Interviewer: A proline in one of the target's loops offers a nonpolar ring at a site crowded with acidic side chains. The target is a bacterial Rv2525c-like glycoside hydrolase-like domain-containing protein, and the binder is an 87-residue helical minibinder.

Target: MTQLPGIIQSAPNQSLGFDADSVITKATAQKFASQGYKFCLRYLSLGAGEAPGDLTYEEALSILQGGLALMPVQHVSSPGWVPSAQLGTTYGDNAANNAISVGFPRKVNVWLDLEGISSEVSAEAVIQYCTSWYNAVAGAGYLPGLYVGANSILNSQQLYDLPFQHYWQSESTVPPVAVRSYQMVQSYVGEPVNGIGIDQDITYIDKEGGVPQWLILT

Starting binder: GAFRFFRDSFRRKYRKYFSKDSMRFLFRWLRRMARRFKRMGYEEFREEIQDAFLKFFKFYPKDGGMSDEEAEKFADEALEEFMKSLK

Predicted structure:
């Protein structure tokens, strides 16, 4: 597998970016960059291997060459899914292997999309899932991050007590992460931008000094 | 488009049962699946959507939710409307 070019950089405070579930061409990346966007997030498949429409080496290279920094986020499972320690290992291994196959160098943030969990699931099961996922992704040399979205079960203290050092807030109503807060915050965008559906994201330095770590060409 | 009509109809029928955030999550997931529709076998796709609607109606309603019978009925109705939107 060919590694993507670039370096891992700490995101500057208040960088504007977006996340999208559409393939991004170099031309589209250039348009976003010209509009003041600094980075984007694109999806890794949930399963083993990248499915069509999810991030590839070629798309990632095009995004970087278009002038945007890049981080991956793994797709969430279907509505009402049930986390477990075993599933955390399976999906975490898939996220790590898919990030490797796309060509991400070590020490980039790879994000867990935590949302849409069945209301009957205990906090303990979610914690076990997140911990197992964390261990798999960190064990591959990546920096695990947590997107906290709708129906994610955990409260503010439980979120802080997870092993993550990188937290990304959904545009949905979600608890704050106790003490640390969030280092990336999503806002709803109701209309396509440059022909694709996005949400906007802004980076911050969290209250423990954490910042997103992204891939960028220099 | 046809997805927007499905979404607006779904909101009118079911908004009393779900939070706005839960419905937004569902619609984002459904839109993703709609984009993948032609890349999957029809039966596999339909079964995955059916399972997602059933779980959504069973486990996402606010306090007191709905009965298993209601959830199954509404999931079947929502499935048919969504599949029609994929024309």
């Amino acid at each position: 597998m060919t590694q993507l070019p670039g370096i891992i950089q700490s995101a500057p405070n208040q960088s504007l970016g977006f996340d999208a579930d559409s393939v991004i061409t170099k031309a589209t990346a250039q348009k976003f960059a010209s509009q003041g966007y600094k980075f984007c997030l694109r999806y890794l498949s949930l399963g083993a291997g990248e499915a069509p429409g999810d991030l590839t080496y070629e798309e990632a290279l095009s995004i970087l060459q278009g002038g945007l920094a890049l981080m991956p986020v793994q797709h969430v499972s279907s509505p009402g899914w049930v986390p477990s320690a075993q599933l955390g290992t399976t999906y975490g291994d898939n996220a790590a292997n898919n990030a490797i196959s796309v060509g991400f160098p070590r020490k980039v943030n790879v994000w867990l999309d935590l949302e849409g969990i069945s209301s009957e699931v205990s906090a303990e099961a979610v914690i076990q899932y997140c911990t197992s996922w964390y261990n798999a992704v960190a064990g591959a040399g990546y920096l695990p991050g947590l997107y906290v979205g709708a129906n994610s079960i955990l409260n503010s203290q439980q979120l802080y007590d997870l092993p993550f050092q990188h937290y990304w807030q959904s545009e949905s109503t979600v608890p704050p992460v106790a003490v640390r807060s969030y280092q990336m915050v999503q806002s709803y965008v109701g209309e396509p931008v440059n022909g694709i559906g996005i949400d906007q994201d802004i980076t911050y330095i969290d209250k423990e000094g954490g910042v997103p770590q992204w891939l960028i060409l220099t | 488009g046809a997805f927007r009509f499905f979404r607006d109809s779904f909101r009118r029928k079911y908004r009393k049962y779900f939070s706005k955030d839960s419905m937004r999550f569902l619609f984002r997931w459904l839109r993703r699946m709609a984009r993948r529709f032609k890349r999957m076998g029809y039966e596999e796709f339909r079964e995955e959507i059916q399972d997602a609607f059933l779980k959504f109606f069973k486990f996402y309603p606010k306090d007191g939710g709905m009965s298993d019978e209601e959830a199954e009925k509404f999931a079947d109705e929502a499935l048919e409307e969504f599949m029609k939107s994929l024309k």

Designer: Every structure and binding outcome here is a computed prediction, with nothing measured. Each mutant is compared with the reference, the best design so far.

Interviewer: What happens with the binder substitutions F25V in helix 2 and Y60D in helix 3?

Designer: The pair is predicted to be tolerated, with no real change, so the reference stays. Val25 keeps target Pro79 and Glu115 but loses Val76 and Gly116. Asp60 gives up the tyrosine's packing and hydrogen bonds around target Gly116. New contacts elsewhere may compensate.

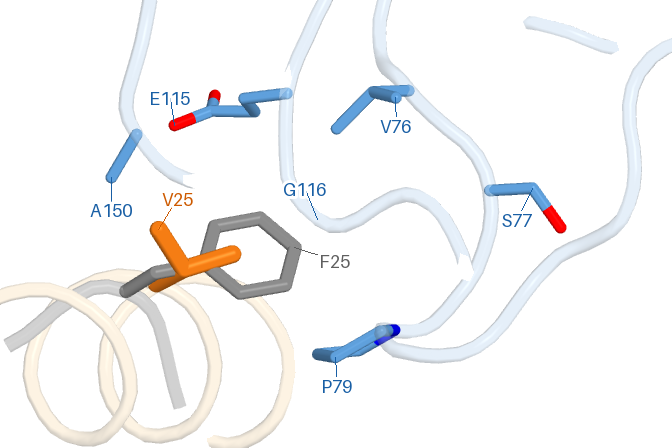
F25V near target Pro79 and Glu115, with the old side chain gray, the new one orange and target residues blue. Each close-up shows one of several predicted models, with close polar atoms joined by dashes; the text counts only contacts that most of the models share.

Interviewer: And R32Y with R35K, both in helix 2?

Designer: This mutant outperforms the start in silico and becomes the reference. Tyr32 still rests against target His75, without arginine's hydrogen bond there or its salt bridge to target Asp21. Lys35 keeps its own bridge to that aspartate. An aromatic ring may suit the histidine, but neither substitution can be credited alone.

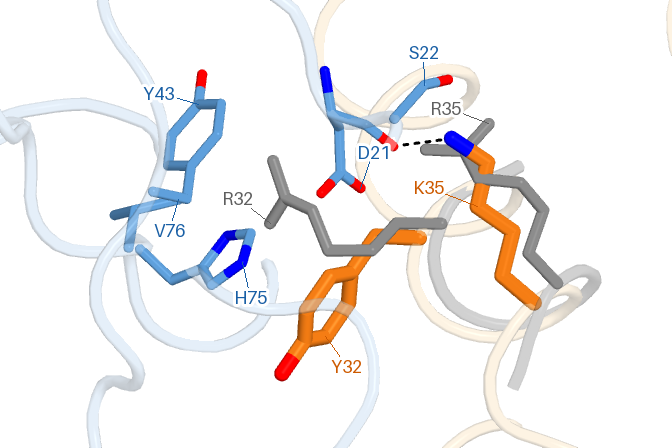
R32Y and R35K beside target Asp21 and His75.

Interviewer: What about D51K and F59E in helix 3?

Designer: Together they are predicted to be advantageous, and both carry forward. Phe59 lay against target Glu120, whereas Glu59 hydrogen-bonds to Ser118 and the Ser119 backbone, plausibly a better match for this polar loop. Binder position 51 has no stable contact either way, though its added positive charge could help.

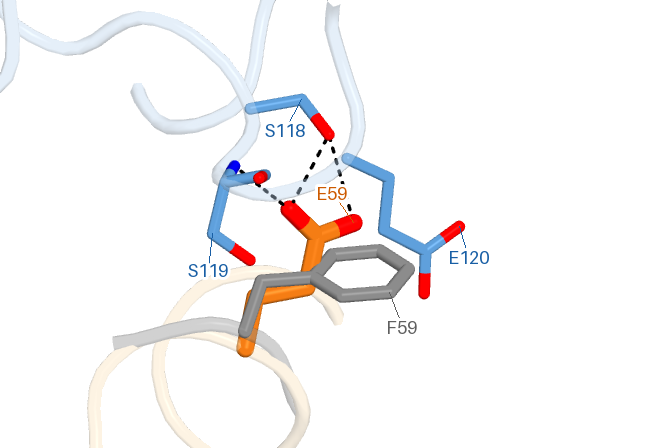
F59E with target Ser118, Ser119 and Glu120.

Interviewer: How does R24Q in helix 2 fare?

Designer: It underperforms in silico. Arg24 forms salt bridges with target Glu171 and Asp199 and leans on Tyr188. Glutamine manages only a hydrogen bond to Glu171, suggesting that these acids need a positive partner.

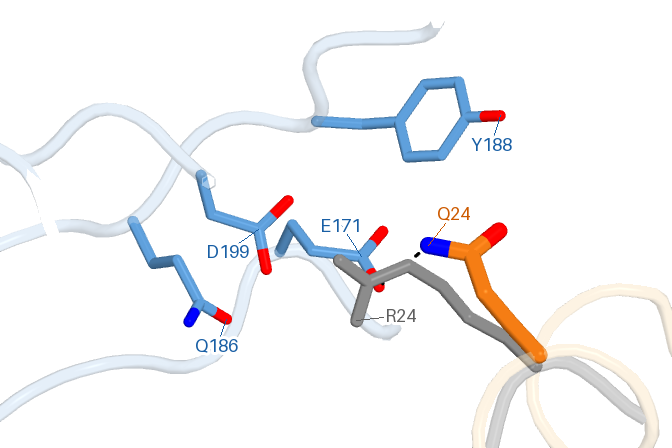
R24Q among target Glu171, Tyr188 and Asp199.

Interviewer: And K55G in helix 3?

Designer: That is predicted to be severely damaging. Lys55 lies against target Gly80 and hydrogen-bonds to its backbone, while glycine only grazes Pro79. Glycine may also loosen the helix.

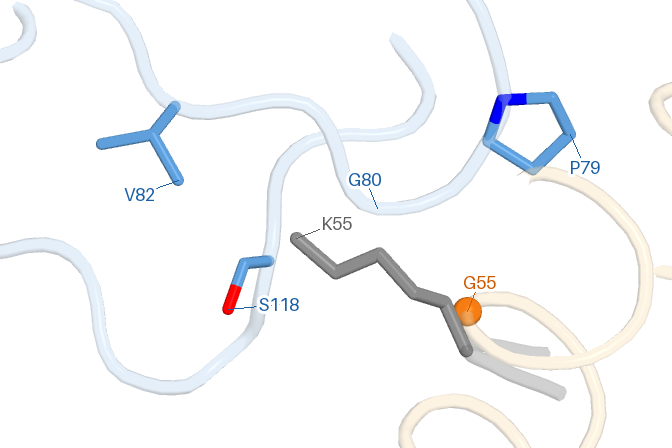
K55G beside target Pro79 and Gly80.

Interviewer: What does R36F do in helix 2?

Designer: The mutant underperforms the reference in silico. Arg36 pairs with target Asp21 and Asp54. Phenylalanine settles against target Ala51 instead, which apparently cannot repay the lost salt bridges.

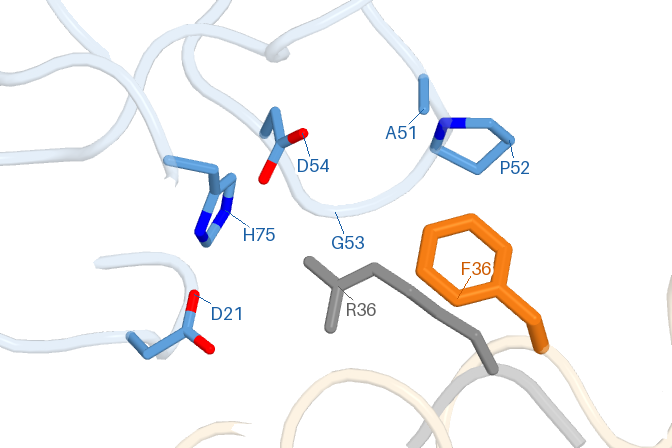
R36F near target Asp21, Ala51 and Asp54.

Interviewer: Suppose S22K in helix 2 comes with A52M in helix 3?

Designer: The prediction is heavily damaging, and the binder has no reliable placement. In the reference, binder Ser22 hydrogen-bonds to target Asn151, and binder Ala52 touches Pro79. Larger side chains may crowd these spots, but either could be responsible.

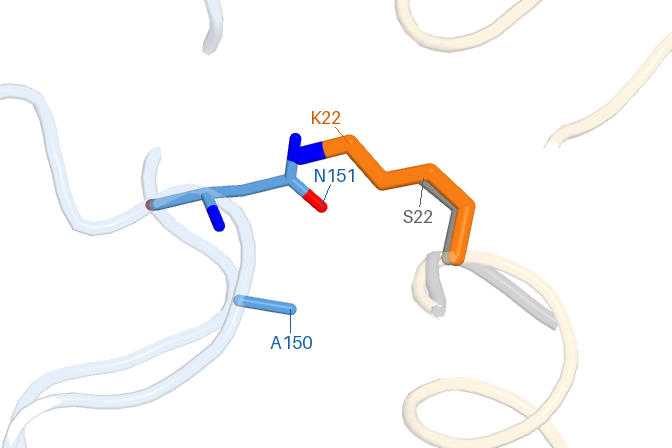
S22K, laid onto the earlier design's pose, near target Ala150 and Asn151.

Interviewer: What about R36Q with E59R?

Designer: It underperforms by a wide margin in silico, with no trustworthy pose. The substitutions remove the charge facing target Asp21 and Asp54, and replace Ser118's partner with a long cation. Either or both may explain it.

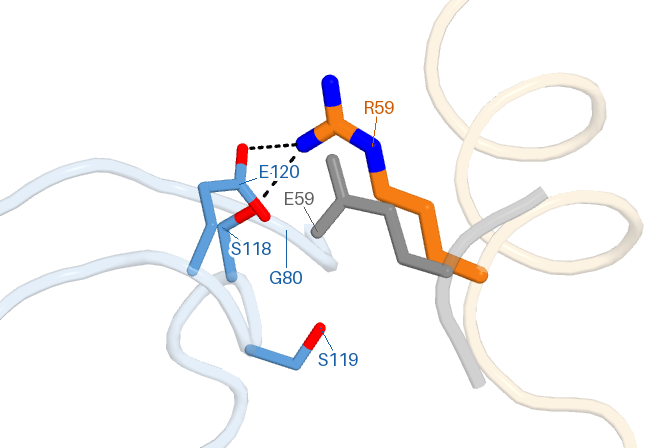
E59R beside target Ser118, Ser119 and Glu120.

Interviewer: And R28H with K35M in helix 2?

Designer: These are predicted to be damaging. Arg28 bridges target Glu115 and Asp199 and hydrogen-bonds to Tyr147, whereas the shorter, mostly neutral histidine just meets Tyr43. Met35 loses lysine's hydrogen bond to the backbone of target Asp21. Lost positive charge is a likely cause, though the two effects cannot be separated.

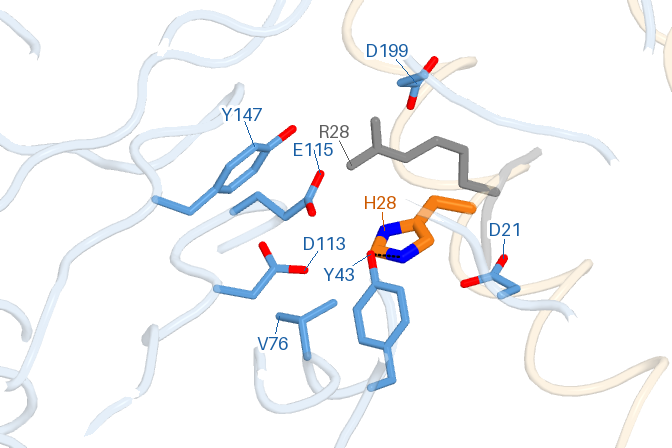
R28H among target Tyr43, Glu115, Tyr147 and Asp199.

Interviewer: What does R28K do?

Designer: It outperforms the reference in silico and takes its place. Lys28 keeps target Glu115 and trades Asp199 for Asp113. Binder Arg24 now hydrogen-bonds to target Tyr147 and Gln186, so the slimmer lysine may let the two cations share this acidic patch more comfortably.

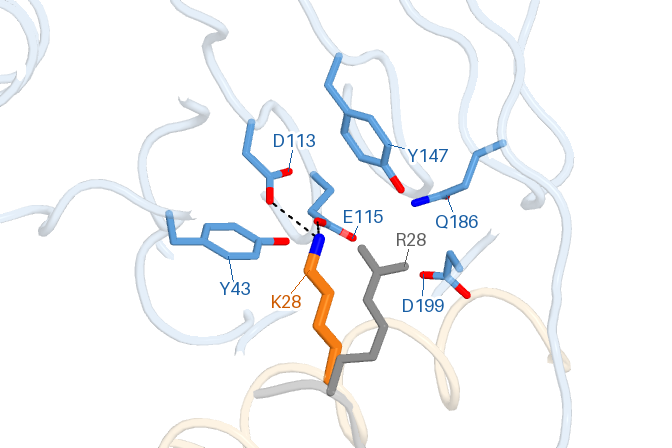
R28K with target Asp113, Glu115, Tyr147 and Asp199.

Interviewer: How about Y32F?

Designer: Removing the hydroxyl is predicted to be damaging. Both rings sit against target His75, so the local contacts do not explain it. Binder Arg24 loses its bonds to Tyr147 and Gln186, which may reflect a shifted fit.

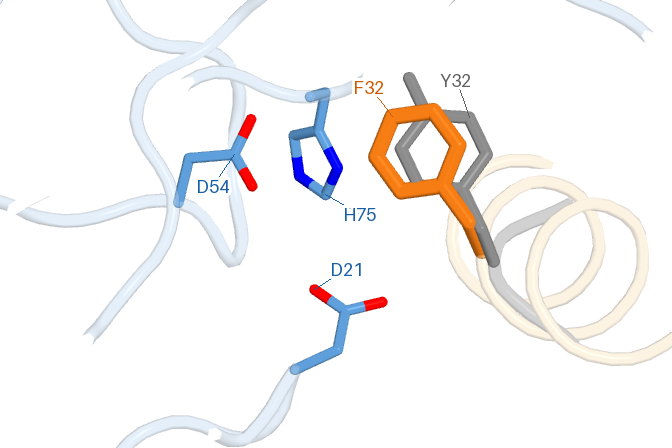
Y32F near target Asp21, Asp54 and His75.

Interviewer: And R7E with R11H in helix 1?

Designer: They are predicted to be tolerated, with essentially no difference, and are not kept. Arg7 only brushes target Tyr188, Glu7 has no lasting contact, and position 11 has none in either form. There seems little to lose here.

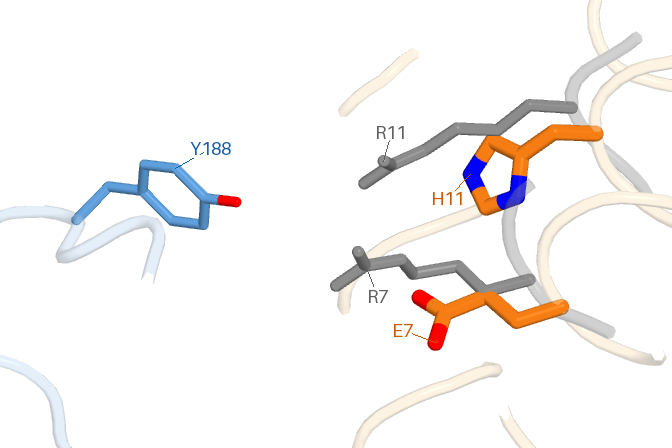
R7E and R11H with target Tyr188.

Interviewer: What comes of Y32L with K55L?

Designer: The mutant underperforms badly in silico and has no dependable pose. Leucine offers neither an aromatic ring for target His75 nor a side-chain donor for the Gly80 backbone. Either loss could contribute.

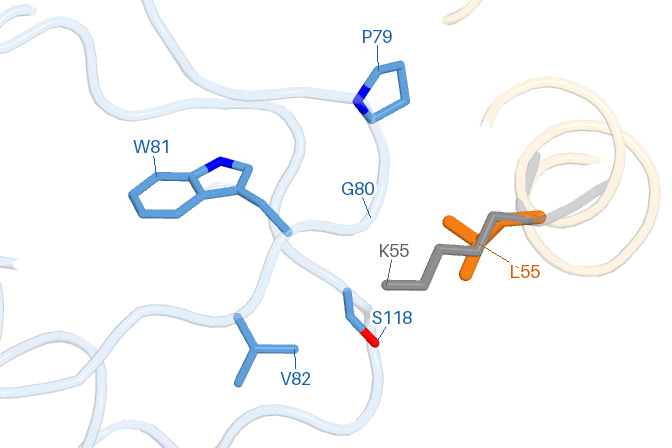
K55L beside target Pro79, Gly80 and Trp81.

Interviewer: And F25A with R36T?

Designer: This pair is predicted to be very damaging, leaving the binder's placement uncertain. Phe25 covers target Pro79, Glu115, Gly116, Ala150 and Asn151, a surface alanine is unlikely to span. Threonine also removes the charge facing target Asp21 and Asp54, so the alanine cannot be blamed alone.

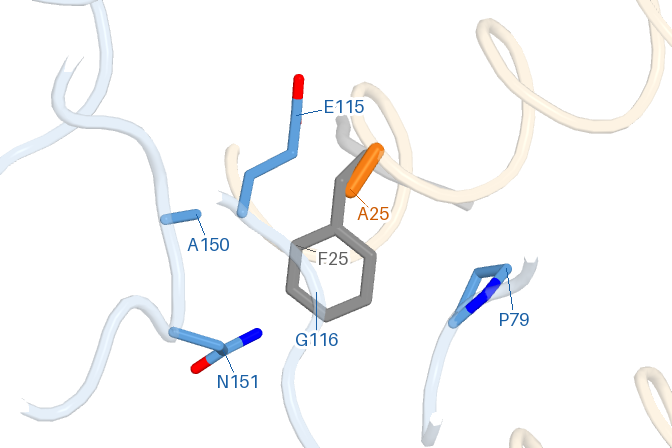
F25A among target Pro79, Glu115, Gly116, Ala150 and Asn151.

Interviewer: What does K55F do?

Designer: In silico, it underperforms sharply. The ring packs against target Pro79, Gly80 and Ser118, but the hydrogen bond to the Gly80 backbone is gone. Taken with the glycine and leucine mutants, this suggests that packing cannot replace lysine's charged, hydrogen-bonding tip.

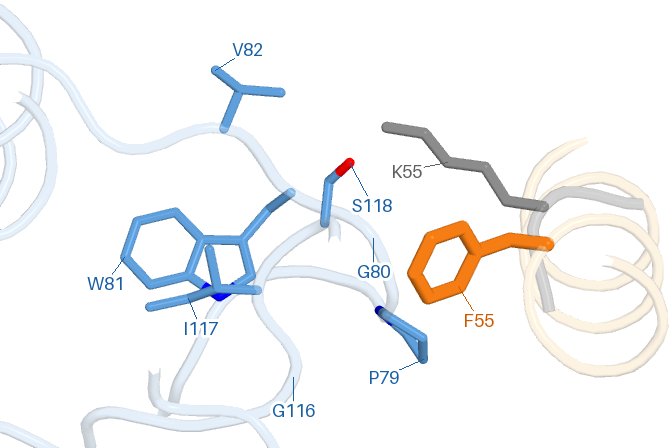
K55F against target Pro79, Gly80 and Ser118.

Interviewer: Which design comes out best overall?

Designer: The one carrying R28K, R32Y, R35K, D51K and F59E. It far outperforms the start in silico, with a confidently predicted interface.

Final binder: GAFRFFRDSFRRKYRKYFSKDSMRFLFKWLRYMAKRFKRMGYEEFREEIQKAFLKFFKEYPKDGGMSDEEAEKFADEALEEFMKSLK

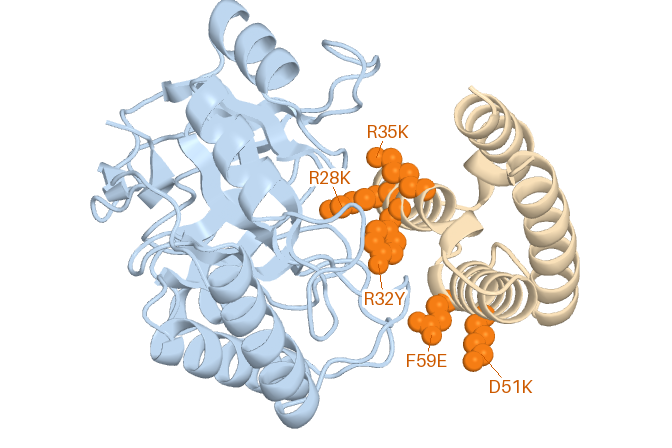
The whole final complex, with the target pale blue, the binder pale orange and side chains that differ from the start as orange spheres.

Interviewer: So what does this target want from a binder?

Designer: The predictions favor positive charges along helix 2, each facing target acids: Arg24 for Glu171 and Asp199, Lys28 for Asp113 and Glu115, and Arg36 for Asp21 and Asp54. Binder Lys35 adds hydrogen bonds to target Asp21 and Ser22. Among these charges, binder Phe25 and Trp29 cover target Pro79, and position 32, facing His75, does better with tyrosine than phenylalanine.

On helix 3, they favor Lys55 at the backbone of target Gly80, and a polar partner such as Glu59 for Ser118 and Ser119. Binder Tyr60 makes broad contact, yet its replacement alongside F25V is tolerated, as are changes at binder positions 7 and 11.

The predictions argue against neutralizing binder position 24 or 36 and against putting glycine or a hydrophobic residue at 55. On the less certain evidence of paired substitutions, they also discourage enlarging 22 and 52 together, placing arginine at 59, or shrinking 25 to alanine.